The target is a bacterial N-acetyltransferase of the GNAT family, with the sequence: MSTEIERRAITDDDLPFLSRLYASTREEELAPLPWSDEQKRVFLEQQFNAQHVFYQQQFPDAVFDVLLVGGEPAGRLYLVRWTREIRIVDIALLPEFRGRGLGGGLLEGILDEGRREGKKVSIHVERNNPAMHLYRRLGFVDVEDKGVYLLMEWQPEA

The starting design is a 66-residue minibinder of three helices: GYREARERLAEAFRRIQEHVRKSKGSAADKAKFRELLADYQKHMQEVWSYALFGSPEEFERERLGL

Predicted complex (target, then binder):
């Protein structure tokens, strides 16, 4: 029996889950704001909806997957494969699925594809993202262009 | 550039916070909140473009395999 992550393409039926997932990645940022719970919820819902539309418009060739663990929706993985680059547009897990090695396993699979295809793998990471340590351990390096999000890249062997 | 986009986003966010501070929860206050969110979203799309692509020129080079 596989205890690993399954993937399937998103559908409109997944939007409530994806919105909840998005909110789980932003709640800490909003916690100190003197906003009502409704204001925080409306803000996060509208930000998710805007991001969802933006991703669909800007990455028409991307693969947008829901991640499943034991049949349960657990996260998302959005990839676009360009000629010389695999771009991780977004990767996220619900809090209850973090810290279990699942993210590392997903990333290792993507890096194996990069190795086979001779492509670099890239991701833009917020400076305070706790997953930064994982990216560095896997061999991603900082590309200091733009500085606000960190562009991190992994290269197959030169 | 990206710095200017972040500054515009930060200003739009400040307008939301000023509104929230003054808000009494009326229907008009809620409608204004959503209006300010829509404005913030416009600036956020510009920031996302820079964050995801680095720059328009860099994006085109990677897309074309140059």
């Amino acid at each position: 029996m596989s205890t690993e992550i399954e993937r399937r393409a998103i559908t409109d039926d997944d939007l409530p889950f994806l919105s909840r997932l998005y909110a789980s990645t932003r709640e800490e940022e909003l916690a100190p704001l003197p906003w009502s719970d409704e204001q925080k919820r409306v803000f996060l819902e509208q930000q998710f909806n805007a991001q969802h539309v933006f991703y669909q418009q800007q990455f028409p060739d991307a693969v947008f997957d829901v991640l499943l663990v034991g049949g349960e929706p657990a996260g998302r993985l959005y990839l676009v494969r360009w000629t010389r680059e695999i771009r991780i547009v977004d990767i996220a897990l619900l809090p209850e699925f973090r810290g279990r090695g699942l993210g590392g396993g997903l990333l290792e699979g993507i890096l194996d594809e990069g190795r086979r295809e001779g492509k670099k793998v890239s991701i833009h990471v917020e400076r305070n993202n706790p997953a930064m340590h994982l990216y560095r351990r896997l061999g991603f390096v900082d590309v200091e262009d733009k500085g606000v999000y960190l562009l991190m890249e992994w290269q197959p062997e030169a | 550039g990206y710095r200017e986009a972040r500054e515009r986003l930060a200003e739009a966010f400040r307008r939301i916070q000023e509104h929230v501070r003054k808000s009494k929860g009326s229907a008009a206050d809620k409608a204004k909140f959503r209006e300010l969110l829509a404005d913030y979203q416009k600036h956020m799309q510009e920031v996302w473009s820079y964050a995801l692509f680095g720059s328009p020129e860099e994006f085109e080079r990677e897309r074309l395999g140059l």

The site has two parts. The binder's first and second helices lie against a largely helical surface bearing target Trp35, Val42, Phe43, Ala50 and Phe54. The end of the second helix and the third helix reach strands and loops around target Trp82, Glu85, Arg87 and His124. All structures and outcomes described here are computed predictions, untested by experiment.

The first mutant is Ser49→Asp, at a second-helix serine that only grazes target Phe54. Against the starting design, it likely loses on binding. No reliable bound structure emerges, but a charge may be costly to shield from water beside an aromatic ring. Ser49 stays.

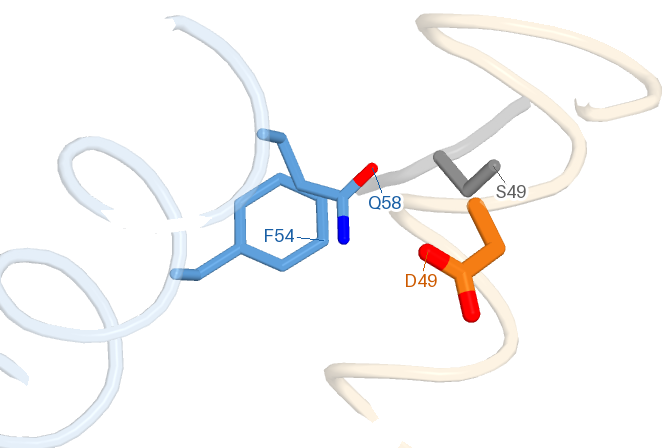
Ser49→Asp near target Phe54 and Gln58, with the old side chain gray, the new one orange and target residues blue. Here and below, any dashes link polar atoms that lie close in one sampled model; a bond that most other predictions lack is treated as absent in the text.

Glu58→Tyr alters a third-helix residue with no lasting target contact. The predicted outcome is a binder on par with the starting design. The tyrosine merely brushes target Glu85 and Arg87, probably too lightly to matter, and is not kept.

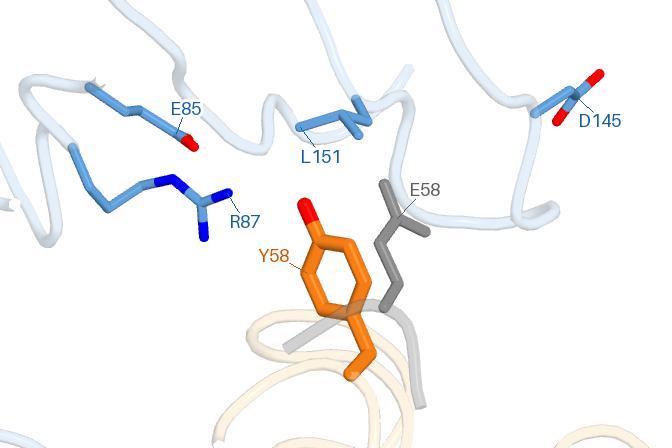
Glu58→Tyr with target Glu85, Arg87, Asp145 and Leu151.

Leu52→Gly removes a side chain that rests on target Phe54 and Phe59, where the binder's backbone hydrogen-bonds to target Arg87 and His124. So edited, the binder is expected to bind about as strongly. Glycine only skims the latter pair, but binder Phe33 and Arg34 gain packing against target Trp35 and Val42, respectively, which may compensate. Leu52 is retained.

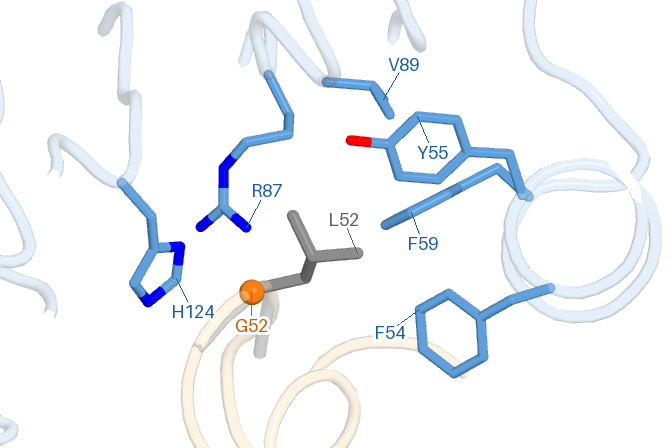
Leu52→Gly with target Phe54, Phe59, Arg87 and His124.

Lys30→Gln/Phe33→Lys changes the early part of the second helix, where the lysine hardly reaches target Glu38 and the phenylalanine lies against target Gln39 and Val42. Against the best design so far, the pair likely loses heavily on binding and is dropped. Its placement is uncertain. Trading a packed ring for a charge is the plausible cause, though this mutant cannot separate the substitutions.

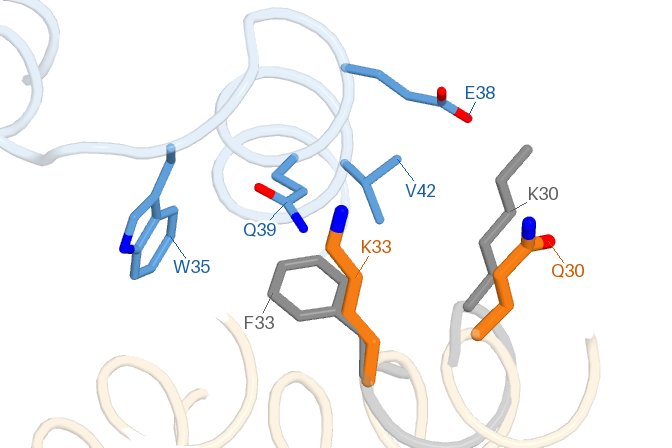
Lys30→Gln/Phe33→Lys laid onto the earlier design's pose, with target Trp35, Glu38, Gln39 and Val42.

Ile16→Tyr enlarges a first-helix residue that sits against target Trp35. The outcome is a binder likely looser than the best design so far. The new contacts cannot be assigned with confidence, but the space beside the tryptophan may be too small for a tyrosine. Ile16 stays.

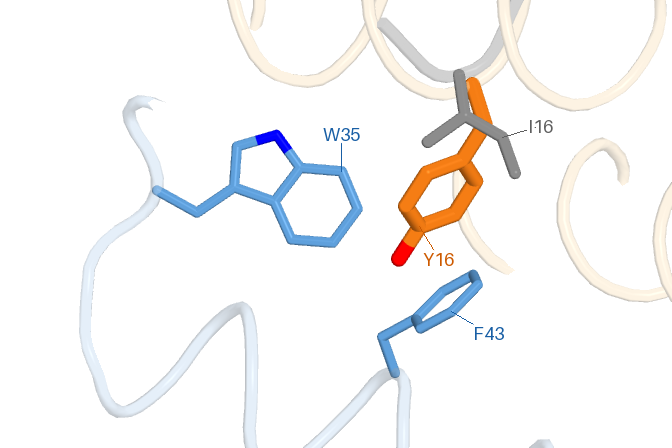
Ile16→Tyr with target Trp35 and Phe43.

Ile16→Thr/Leu37→Phe alters that same contact with target Trp35, together with a second-helix leucine nestled among target Val42, Phe43 and Gln46. With both substitutions, the binder is predicted to bind far less strongly, and neither is kept. No dependable pose is available. Threonine's hydroxyl may disturb a nonpolar contact, phenylalanine may crowd its neighbors, or both.

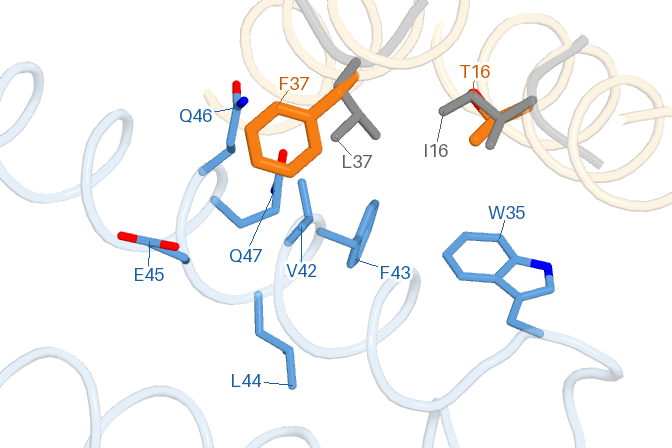
Ile16→Thr/Leu37→Phe laid onto the earlier design's pose, with target Trp35, Val42, Phe43 and Gln46.

In Val20→Ser/Phe59→Tyr, the first-helix valine contacts target Trp35 and Gln39, while the third-helix phenylalanine has no consistent partner on the target. This mutant likely loses on binding to the best design so far and is set aside. Its bound arrangement is unresolved. Loss of the valine's nonpolar packing is a reasonable guess, but the tyrosine may contribute.

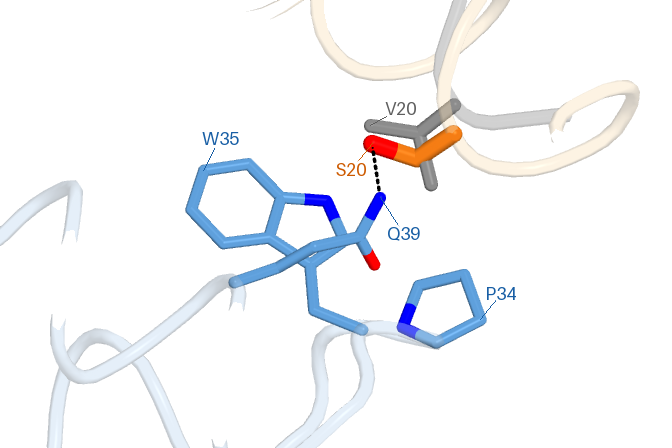
Val20→Ser with target Pro34, Trp35 and Gln39.

Leu37→His changes only the leucine that meets target Val42, Phe43 and Gln46. The computed result is a far looser binder, so the leucine remains. Although the mutant cannot be placed reliably, the result points to this position as sensitive. A rigid, polar ring probably fits poorly where an aliphatic side chain sat.

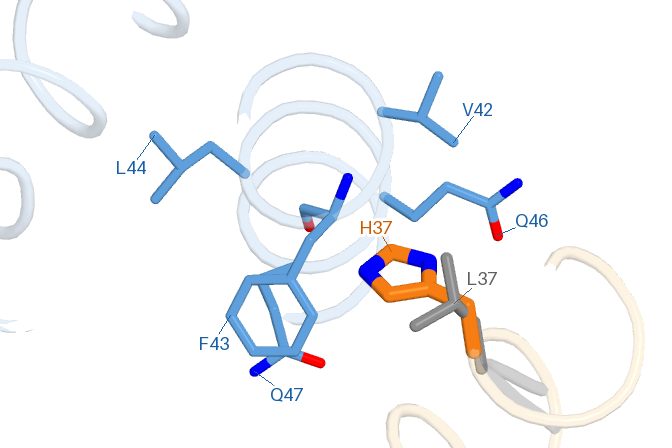
Leu37→His laid onto the earlier design's pose, with target Val42, Phe43, Gln46 and Gln47.

Phe53→Leu replaces a ring at the end of the second helix that touches target Gln58, Phe59 and Trp82. With this substitution, the binder is predicted to bind far more strongly. Leucine keeps target Gln58 and Phe59 and exchanges Trp82 for Phe54. Neighboring binder Leu52 shifts from target Phe54 to Tyr149 and loses its backbone hydrogen bond to target His124. The smaller side chain may settle more easily among the aromatic rings. This mutant becomes the best design so far and the basis for what follows.

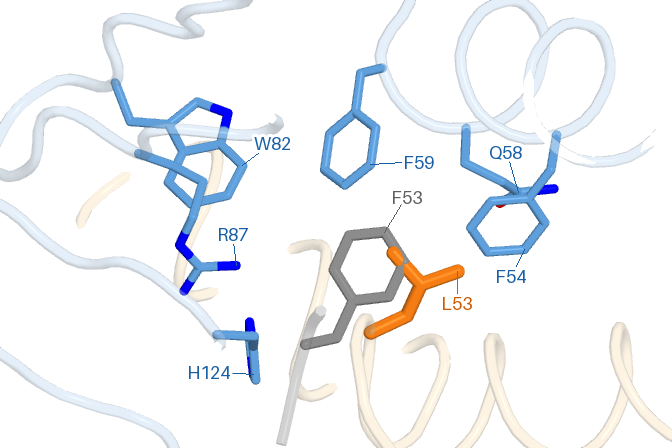
Phe53→Leu with target Phe54, Gln58, Phe59 and Trp82.

Arg63→Met replaces a third-helix arginine that forms a salt bridge with target Asp61 and leans on target Trp82. Against the best design so far, it likely loses on binding. Methionine holds no steady contact, suggesting that the arginine's charge, its packing or both are useful. Arg63 stays.

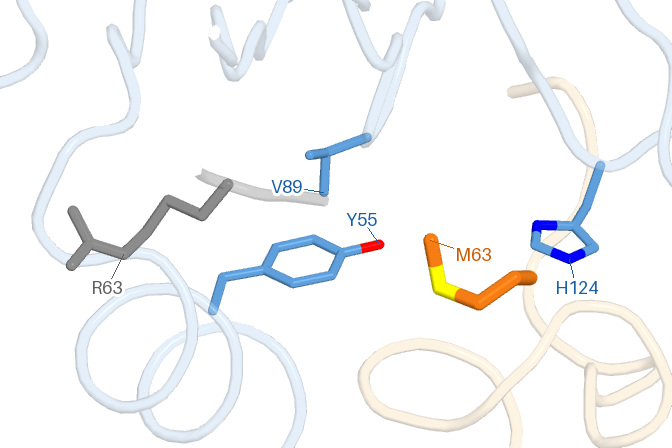
Arg63→Met with the old binder laid onto the new pose, showing target Tyr55, Val89 and His124.

Phe33→Glu/Leu53→Phe puts an acid in place of the ring now against target Trp35, Gln39 and Val42, and restores phenylalanine where leucine meets target Phe54, Gln58 and Phe59. The outcome is a binder likely much looser than the best design so far, and it is discarded. No trustworthy pose results. Undoing the favorable leucine could explain the loss, and a charge on a largely nonpolar patch may add to it.

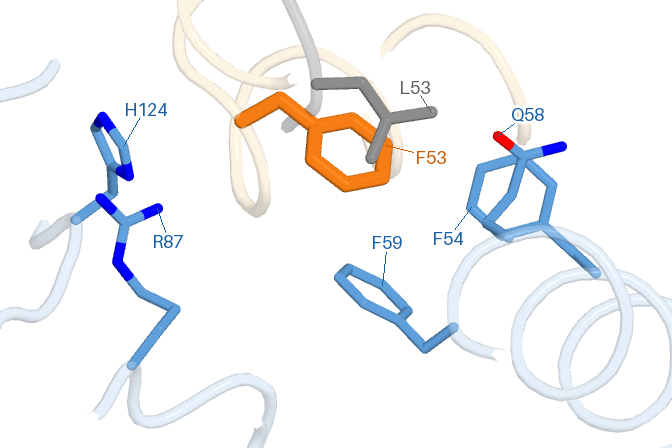
Leu53→Phe with target Phe54, Gln58 and Phe59.

Lys30→Asn changes a residue that has no stable target contact in the current design. Edited this way, the binder is expected to bind about as strongly. Asparagine also finds no partner and is not adopted. This tolerance hints that the earlier Lys30→Gln/Phe33→Lys result owes more to binder position 33.

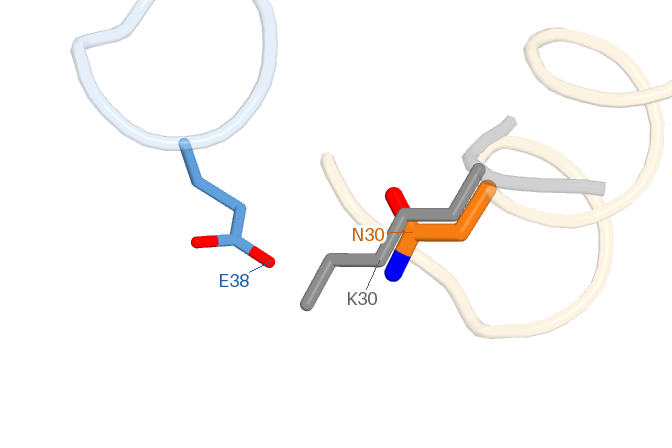
Lys30→Asn with target Glu38.

Glu62→Arg reverses a third-helix charge that lies close to the like charge of target Glu85. Against the best design so far, it likely wins on binding. Arginine forms salt bridges with target Glu85 and Glu153 and lies along target Trp82, while binder Arg63 gains a backbone-to-backbone hydrogen bond with target Thr83. Turning repulsion into attraction apparently outweighs the nearby positive charges of target Arg87 and Lys120. Arg62 is carried forward with Leu53.

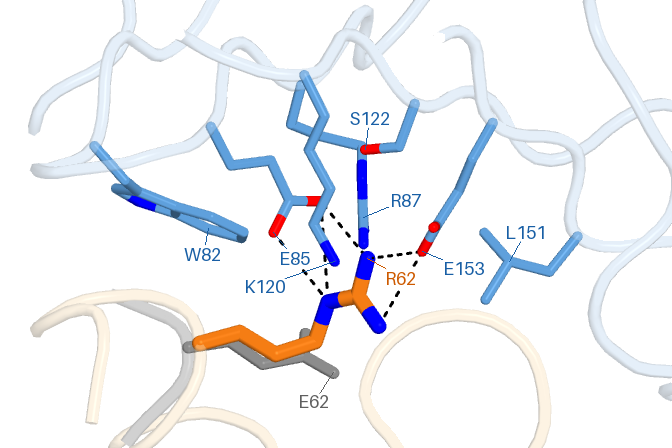
Glu62→Arg with target Trp82, Glu85, Arg87, Lys120 and Glu153.

Ile16→Val shortens the side chain resting on target Trp35. The predicted outcome is a binder level with the best design so far, and Ile16 stays. Valine preserves the contact, so a compact nonpolar group seems sufficient. Binder Arg63 loses its salt bridge to target Asp61, suggesting that this bridge is dispensable in the current design.

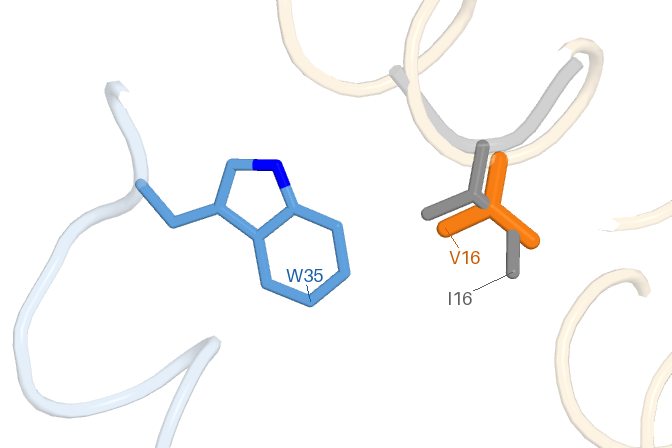
Ile16→Val with target Trp35.

Leu37→Val/Gln41→Val changes successive turns of the second helix, where leucine contacts target Val42, Phe43 and Gln46 and glutamine contacts target Ala50. With this pair, the binder is predicted to bind more strongly. Val37 retains target Phe43 and Gln46, and Val41 fits against target Gln46, Gln47 and Ala50. Binder Ile16 now reaches target Phe43 and binder Met44 reaches target Gln47, although binder Arg34 nears the like charge of target Arg41. Shorter side chains may let the helices sit closer, but neither substitution can be credited alone. Both are carried forward.

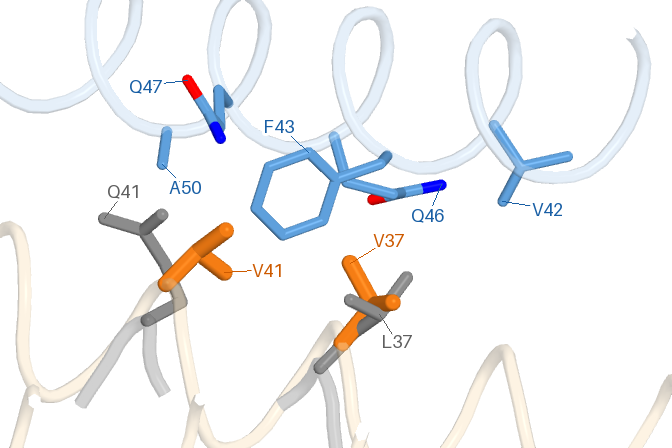
Leu37→Val/Gln41→Val with target Val42, Phe43, Gln46, Gln47 and Ala50.

Gln45→Val, a turn further along, replaces a residue that touches target Ala50 and hydrogen-bonds to its backbone. It likely ties on binding with the best design so far. Valine only grazes target Ala50 and Phe54, and binder Val41 loses contact with that alanine. The contacts do not explain why these losses cost so little. Gln45 is retained.

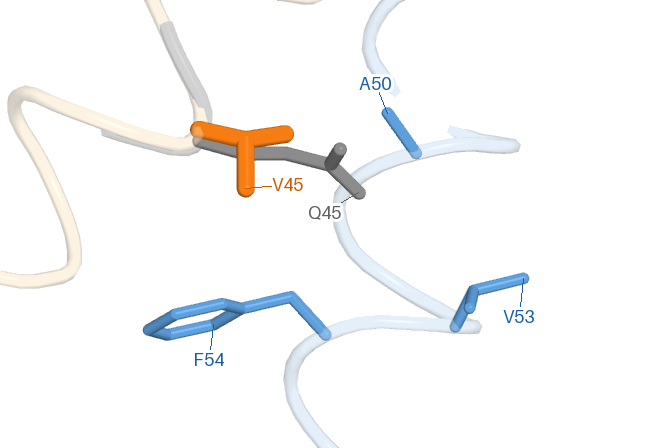
Gln45→Val with target Ala50, Val53 and Phe54.

Tyr40→Trp enlarges a second-helix ring lying against target Phe43. The result is a binder likely on par with the best design so far. Tryptophan adds contact with target Gln47, but binder Val41 and Met44 lose theirs, so the packing seems merely redistributed. Binder Arg34 also parts from target Arg41, with no evident net benefit. Tyr40 stays.

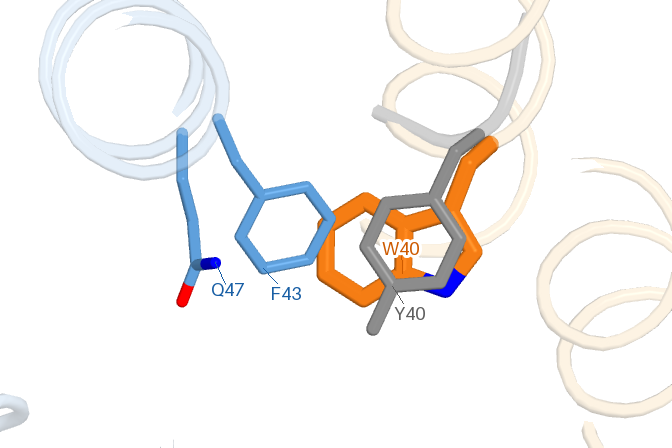
Tyr40→Trp with target Phe43 and Gln47.

Gln17→Asn shortens a first-helix residue in glancing contact with target Leu33 and Trp35. So altered, the binder is expected to bind about as strongly as before. Asparagine hydrogen-bonds to target Trp35, but such a bond may do little more than replace one to water. It is not kept.

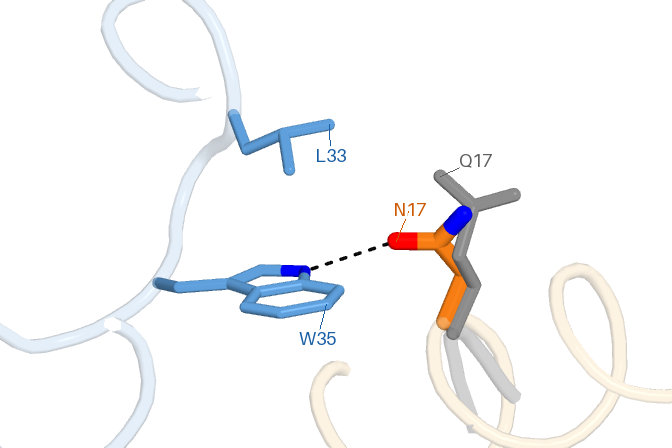
Gln17→Asn with target Leu33 and Trp35.

The best design overall carries Leu37→Val/Gln41→Val/Phe53→Leu/Glu62→Arg. Its interface is modelled with confidence, and it is predicted to bind far more strongly than the starting design. Its sequence is: GYREARERLAEAFRRIQEHVRKSKGSAADKAKFRELVADYVKHMQEVWSYALLGSPEEFERRRLGL

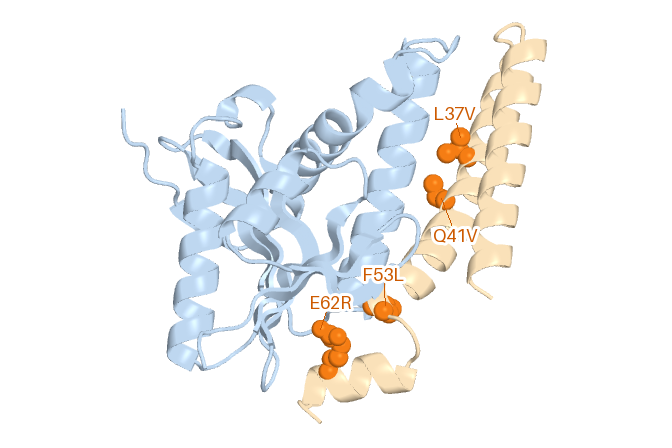
The whole final complex, with the target pale blue, the binder pale orange and the side chains that differ from the start as orange spheres.

On the helical part of this target, the predictions favor compact nonpolar side chains: isoleucine or valine at binder position 16 against target Trp35, valines together at binder positions 37 and 41 along target Phe43 to Ala50, and above all leucine rather than phenylalanine at binder position 53, beside target Phe54 and Phe59. Binder position 40 accepts tyrosine or tryptophan. Binder Val20 and Phe33 appear worth preserving, though each is changed only in double mutants, and binder Trp48 contributes packing but is never varied. Near target Trp82, the predictions favor arginines at binder positions 62 and 63, the former pairing with target Glu85 and Glu153.

On the binder, they disfavor tyrosine at position 16, histidine and possibly other rings at 37, aspartate at 49, methionine at 63 and probably a charge at 33. The substitutions tried singly at binder positions 17, 30, 45, 52 and 58 leave predicted binding about the same, so a contact gained or lost is a poorer guide here than how well a side chain's size and charge suit its surroundings.